The binder covered a largely helical surface of coiled-coil domain-containing protein 134 from Schistocephalus solidus, where a leucine-rich patch lay among charged and polar side chains. All structures and effects described here were computed, with each outcome decided by a predicted interface score rather than an experiment.

Target sequence, possibly one domain of the protein: MTNLSKCCFTCFILLQLLLPSCTQVNTLKYNQAMYKAKREEHFVHLMEIAQLDDTTTMIELVTRLIVQLLELLNLHRSALLKATLARPDMAPNDVGAAEAYAMVVENCPFLADLILRFPDSAREVLAPHRSQYNELIAWAFEFTRQSKFPSETDLKLLTLAEQELNLIPRPNTYVNPFADATKHRQLAELREFERRHGKQELRSKLRRPRLTPRTEL

Starting 65-residue minibinder: MSDERVDELLRALRNGGLTYKEVLRILYREGGPELVREFKNDPKTKEWVKENPDEVIKFILASPH

Initially, binder helix 5 laid I57, I60 and L61 against the patch, helices 3 and 4 supplied salt bridges, and helices 2 and 3 touched the target's N-terminal segment. Each trial modified the best design so far, called the parent.

## Trial 1

R25F in helix 2 and I57L in helix 5 were computed to be strongly unfavorable. Binder R25 had hydrogen-bonded to the backbone of target L17, while I57 rested against target L61, R64, L65 and Q68. Phenylalanine cannot supply that bond, and leucine branches differently, but the variant could not be placed reliably, leaving the cause unresolved.

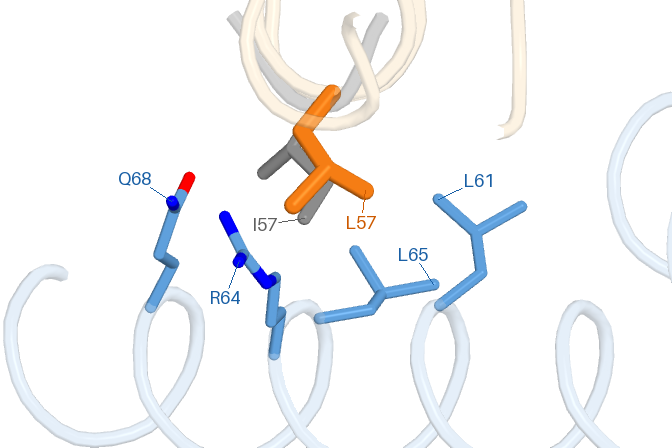
I57L beside target L61, R64, L65 and Q68, with the old side chain gray, the new one orange and target residues blue. Throughout, dashed lines are the polar contacts of just the one model drawn; some don't hold up in repeat predictions, and the text doesn't count them.

## Trial 2

L24F, R29S, D54E and L61K came out far behind in the prediction. The helix 2 residues had only grazed the target, whereas binder D54 had paired with target R64, and binder L61 had met target L65, Q68, L69 and L72. No dependable pose emerged; putting a charge among those leucines was a plausible liability.

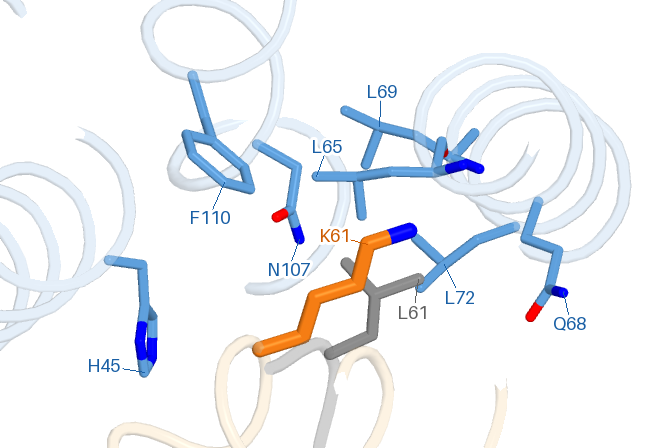
L61K overlaid on the parent's pose, near target L65, Q68, L69, L72 and F110.

## Trial 3

The predicted effect of P53Y and L61A, both in helix 5, was strongly negative. Binder P53 had touched target R64. Alanine probably left a gap beside the target leucines, although without a trustworthy pose the bulky tyrosine could not be ruled out.

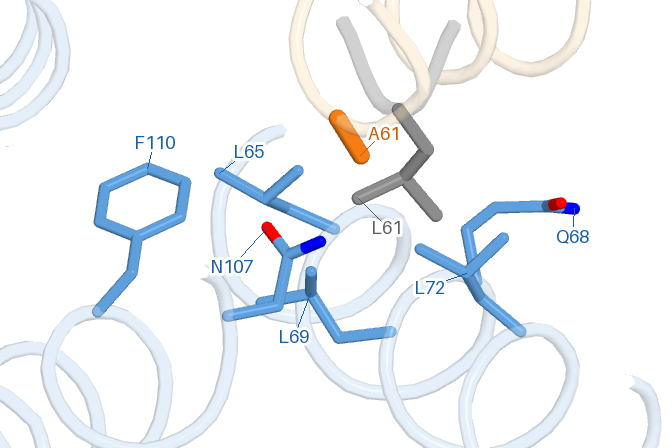
L61A with target L65, Q68, L69, L72 and F110.

## Trial 4

R25K with I60V was inferior by the score. Binder I60 had leaned on target H45 and F110, which the shorter valine may have struggled to reach. Lysine preserved the charge of binder R25 but not its hydrogen-bonding geometry. The new contacts were uncertain.

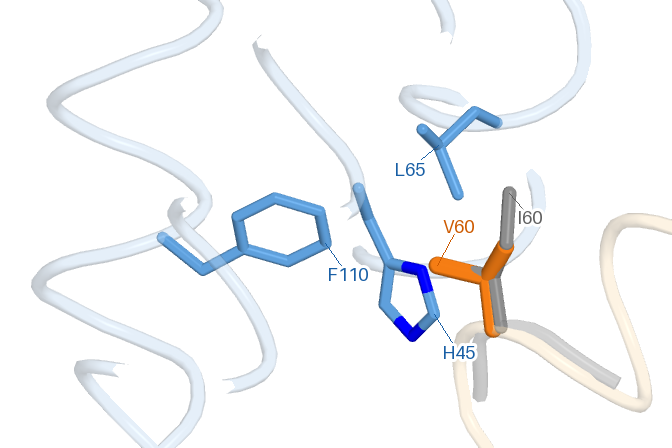
I60V with target H45, L65 and F110.

## Trial 5

P33N, P53F, L61I and H65K were computed to be unfavorable. Besides altering helix 5, these mutations replaced a helix 3 proline touching target L14 and a terminal histidine touching target E99. The modelled complex was too uncertain to show which change mattered.

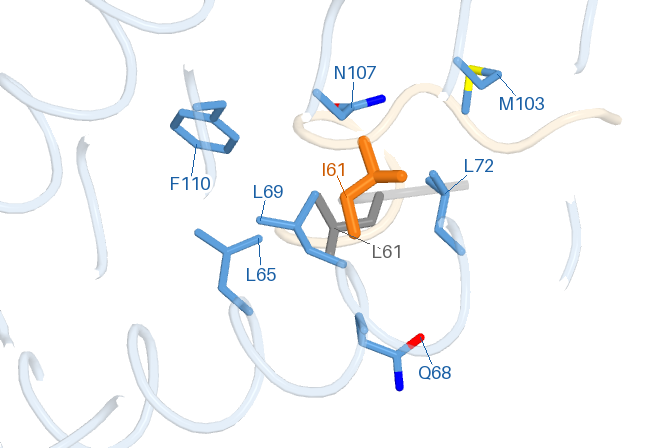
L61I with target L65, Q68, L69, L72 and F110.

## Trial 6

P53L came out ahead in the prediction and was carried forward. Where proline had reached only target R64, leucine also met target E60 and L61. This broader packing apparently outweighed the loss of a hydrogen bond from binder D54 to target Q68.

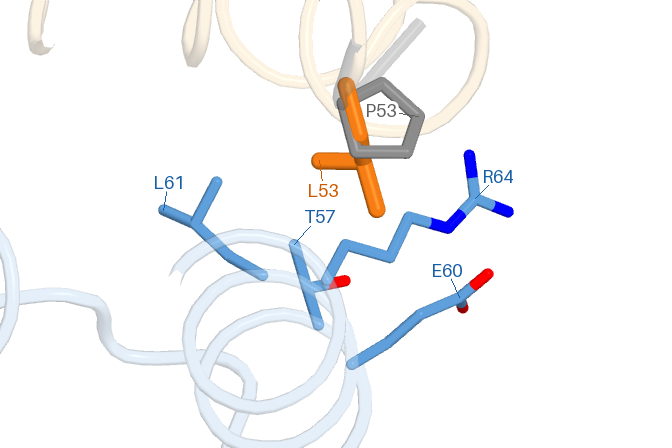
P53L with target T57, E60, L61 and R64.

## Trial 7

I57V, F59Y, I60M and S63P together were superior by the score, giving a new parent. The binder shifted, and its Y59 kept contact with target H45 while adding a hydrogen bond to E48. Flexible M60 gave up target F110 but reached E48, I49 and L61 alongside H45 and L65.

The smaller V57 lost target L61, which binder V56 now met. Similarly, P63 in the terminal loop only brushed target M103, while binder P64 settled against it. The added hydroxyl and methionine's reach were plausible contributors, but neither was isolated here.

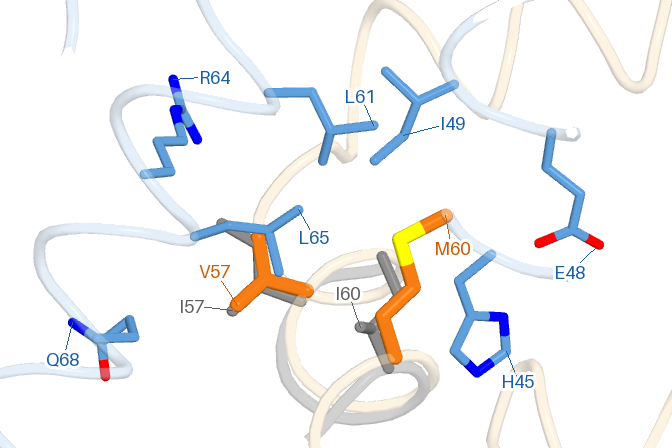
I60M and I57V with target H45, E48, I49, L61, R64, L65 and Q68.

## Trial 8

For R25G, R29Y, Y59K and M60E, the predicted effect was strongly negative. Neither helix 2 arginine had a stable target contact in the parent. No reliable pose was obtained, but removing the ring beside target H45 and introducing a carboxylate near target I49, L61 and L65 seemed the likelier causes.

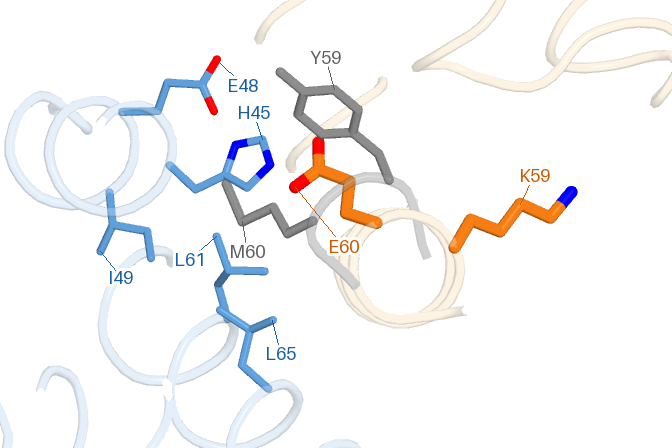
M60E and Y59K overlaid on the parent's pose, near target H45, E48, I49, L61 and L65.

## Trial 9

K46L in helix 4, combined with L53F, came out far behind in the prediction. Binder K46 had formed a salt bridge with target D53; in the shifted pose, leucine instead lay against target D54 and T57. Binder F53 retained target E60, L61 and R64 and added T57. The extra packing may not have repaid the lost charge pair, or the ring may have displaced the helix.

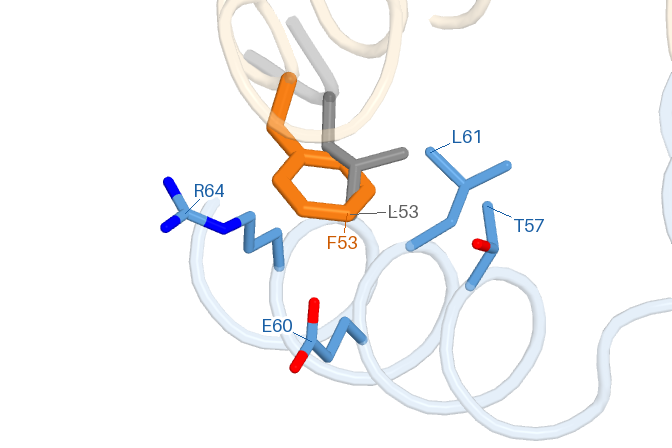
L53F with target T57, E60, L61 and R64.

## Trial 10

Y28D was computed to be about neutral, and the parent was retained. Although this helix 2 position had touched target L14 and L18 in the starting design, neither tyrosine nor aspartate now engaged the target consistently, which probably explained the tolerance.

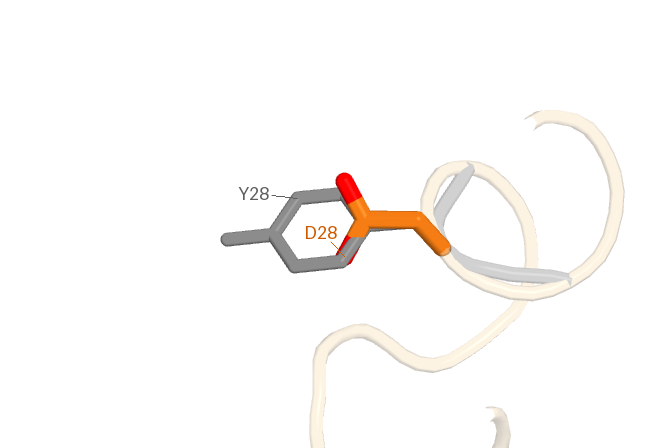
Y28D with the parent overlaid on the new pose and no target residue close enough to draw.

## Trial 11

Y28G, R29L, M60L and A62K were greatly inferior by the score. The pose moved, and binder L60 kept methionine's partners except target E48. Binder A62 had made a backbone hydrogen bond to target K38, which K62 merely skimmed, and binder P64 lost target E106. Positions 28 and 29 made little or no contact. A disturbed terminal loop or a glycine-weakened helix 2 could have contributed.

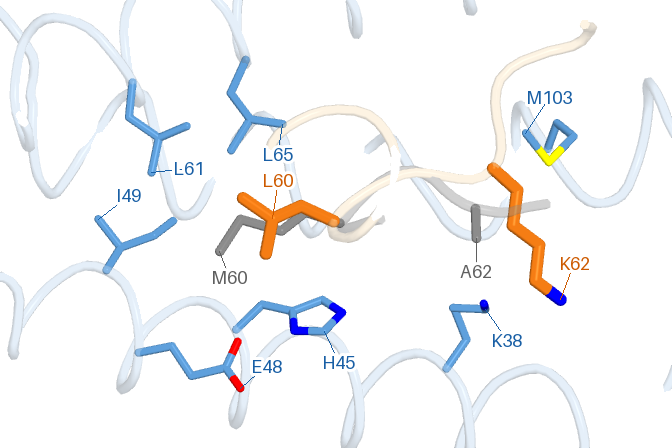
M60L and A62K with target K38, H45, E48, I49, L61, L65 and M103.

## Trial 12

R37E in helix 3 and E55D in helix 5 had a positive predicted effect, and both entered the parent. Neither position held a persistent target contact before or after, and binder P64 lost its packing against target M103 and E106. The contacts did not explain the gain.

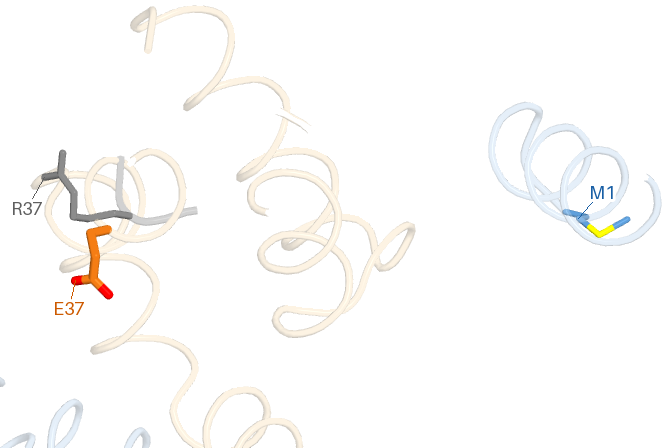
R37E with target M1.

## Trial 13

Y59S was computed to be strongly unfavorable. Tyrosine had lain against target H45 and E48 and hydrogen-bonded to the latter, whereas serine scarcely reached H45. The binder shifted and its M60 lost target L61. New salt bridges from binder K21 and K50 to target E41 and D54, respectively, did not compensate. A hydroxyl without the ring's reach and surface appeared insufficient.

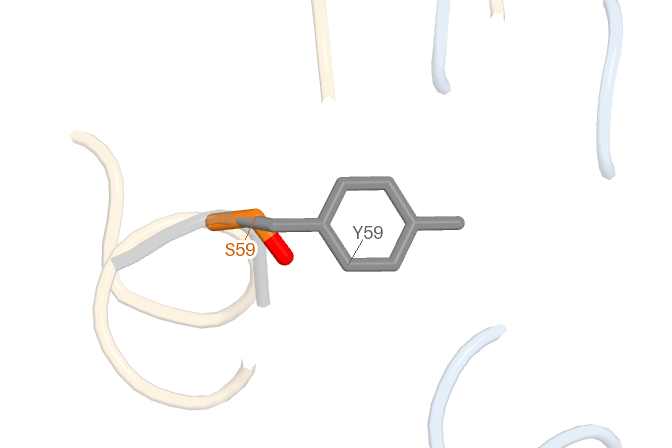
Y59S with the parent overlaid on the new pose and no target residue near enough to show.

## Trial 14

E22Q, M60I, P63S and H65D came out behind in the prediction. Restoring isoleucine at binder position 60 exchanged target I49 for F110. Binder Q22, in helix 2, stayed off the interface, and S63 and D65 made only glancing contacts, while R25 and P33 regained target P20 and L14. The result was consistent with a preference for methionine, without isolating it.

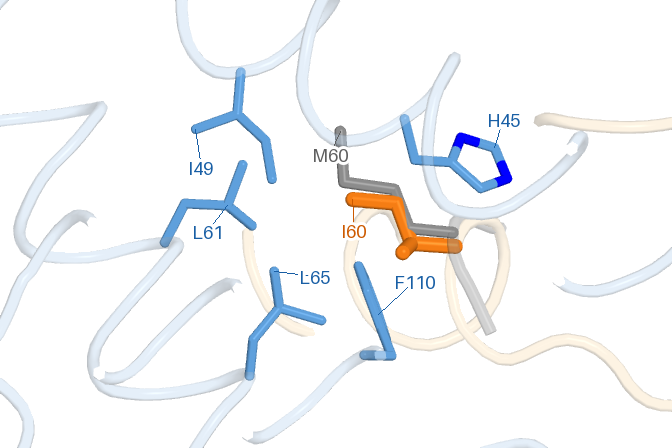
M60I with the parent overlaid on the new pose, near target H45, I49, L61, L65 and F110.

## Trial 15

The combination of K50Q, D54Q, V56I and L61S was far inferior by the score. Binder K50 had touched target D54 and T57, and V56 had met target L61. The variant had no credible pose, but it lacked both the charge that paired with target R64 and the leucine that covered target L65, Q68, L69 and F110. Either loss could have been costly.

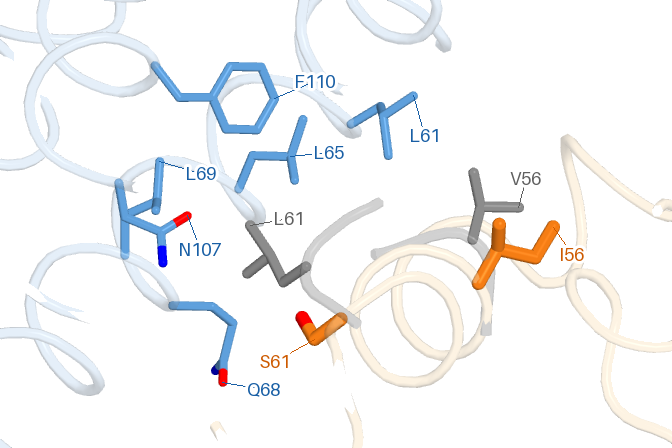
L61S and V56I overlaid on the parent's pose, near target L61, L65, Q68, L69 and F110.

## Final design

The best design came from trial 12 and was far ahead of the start in the prediction, with a confidently modelled interface. It carried R37E, P53L, E55D, I57V, F59Y, I60M and S63P.

Final sequence: MSDERVDELLRALRNGGLTYKEVLRILYREGGPELVEEFKNDPKTKEWVKENLDDVVKYMLAPPH

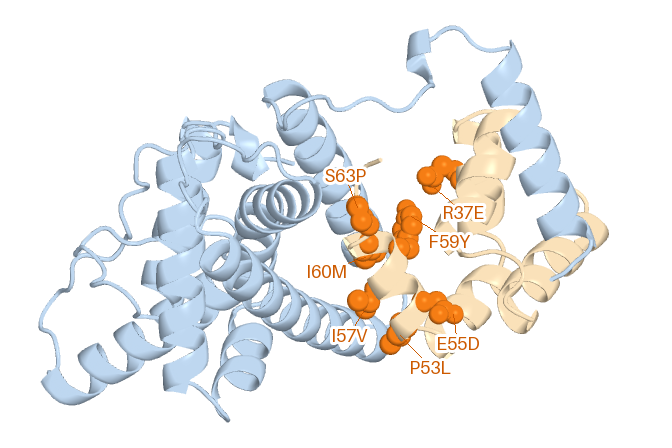
The final complex, with the target pale blue, the binder pale orange and side chains that differ from the start as orange spheres.

The predictions favored a nonpolar face on binder helix 5, with L53, V56, V57, M60 and L61 covering the patch around target I49, L61, L65, L69 and F110. Single mutations supported leucine over proline at position 53, and tyrosine over serine at 59, beside target H45 and E48. Support for valine at 57, methionine at 60 and leucine at 61 came only from combined mutations. Around this core, the preferred design paired binder K40, K46 and D54 with target E48, D53 and R64, respectively, and bonded the A62 backbone to target K38.

The predictions argued most directly against removing the ring at binder position 59. Less directly, they discouraged charges at 60 or 61, small residues at 61, aromatic residues at 53 and loss of the positive charge at 46.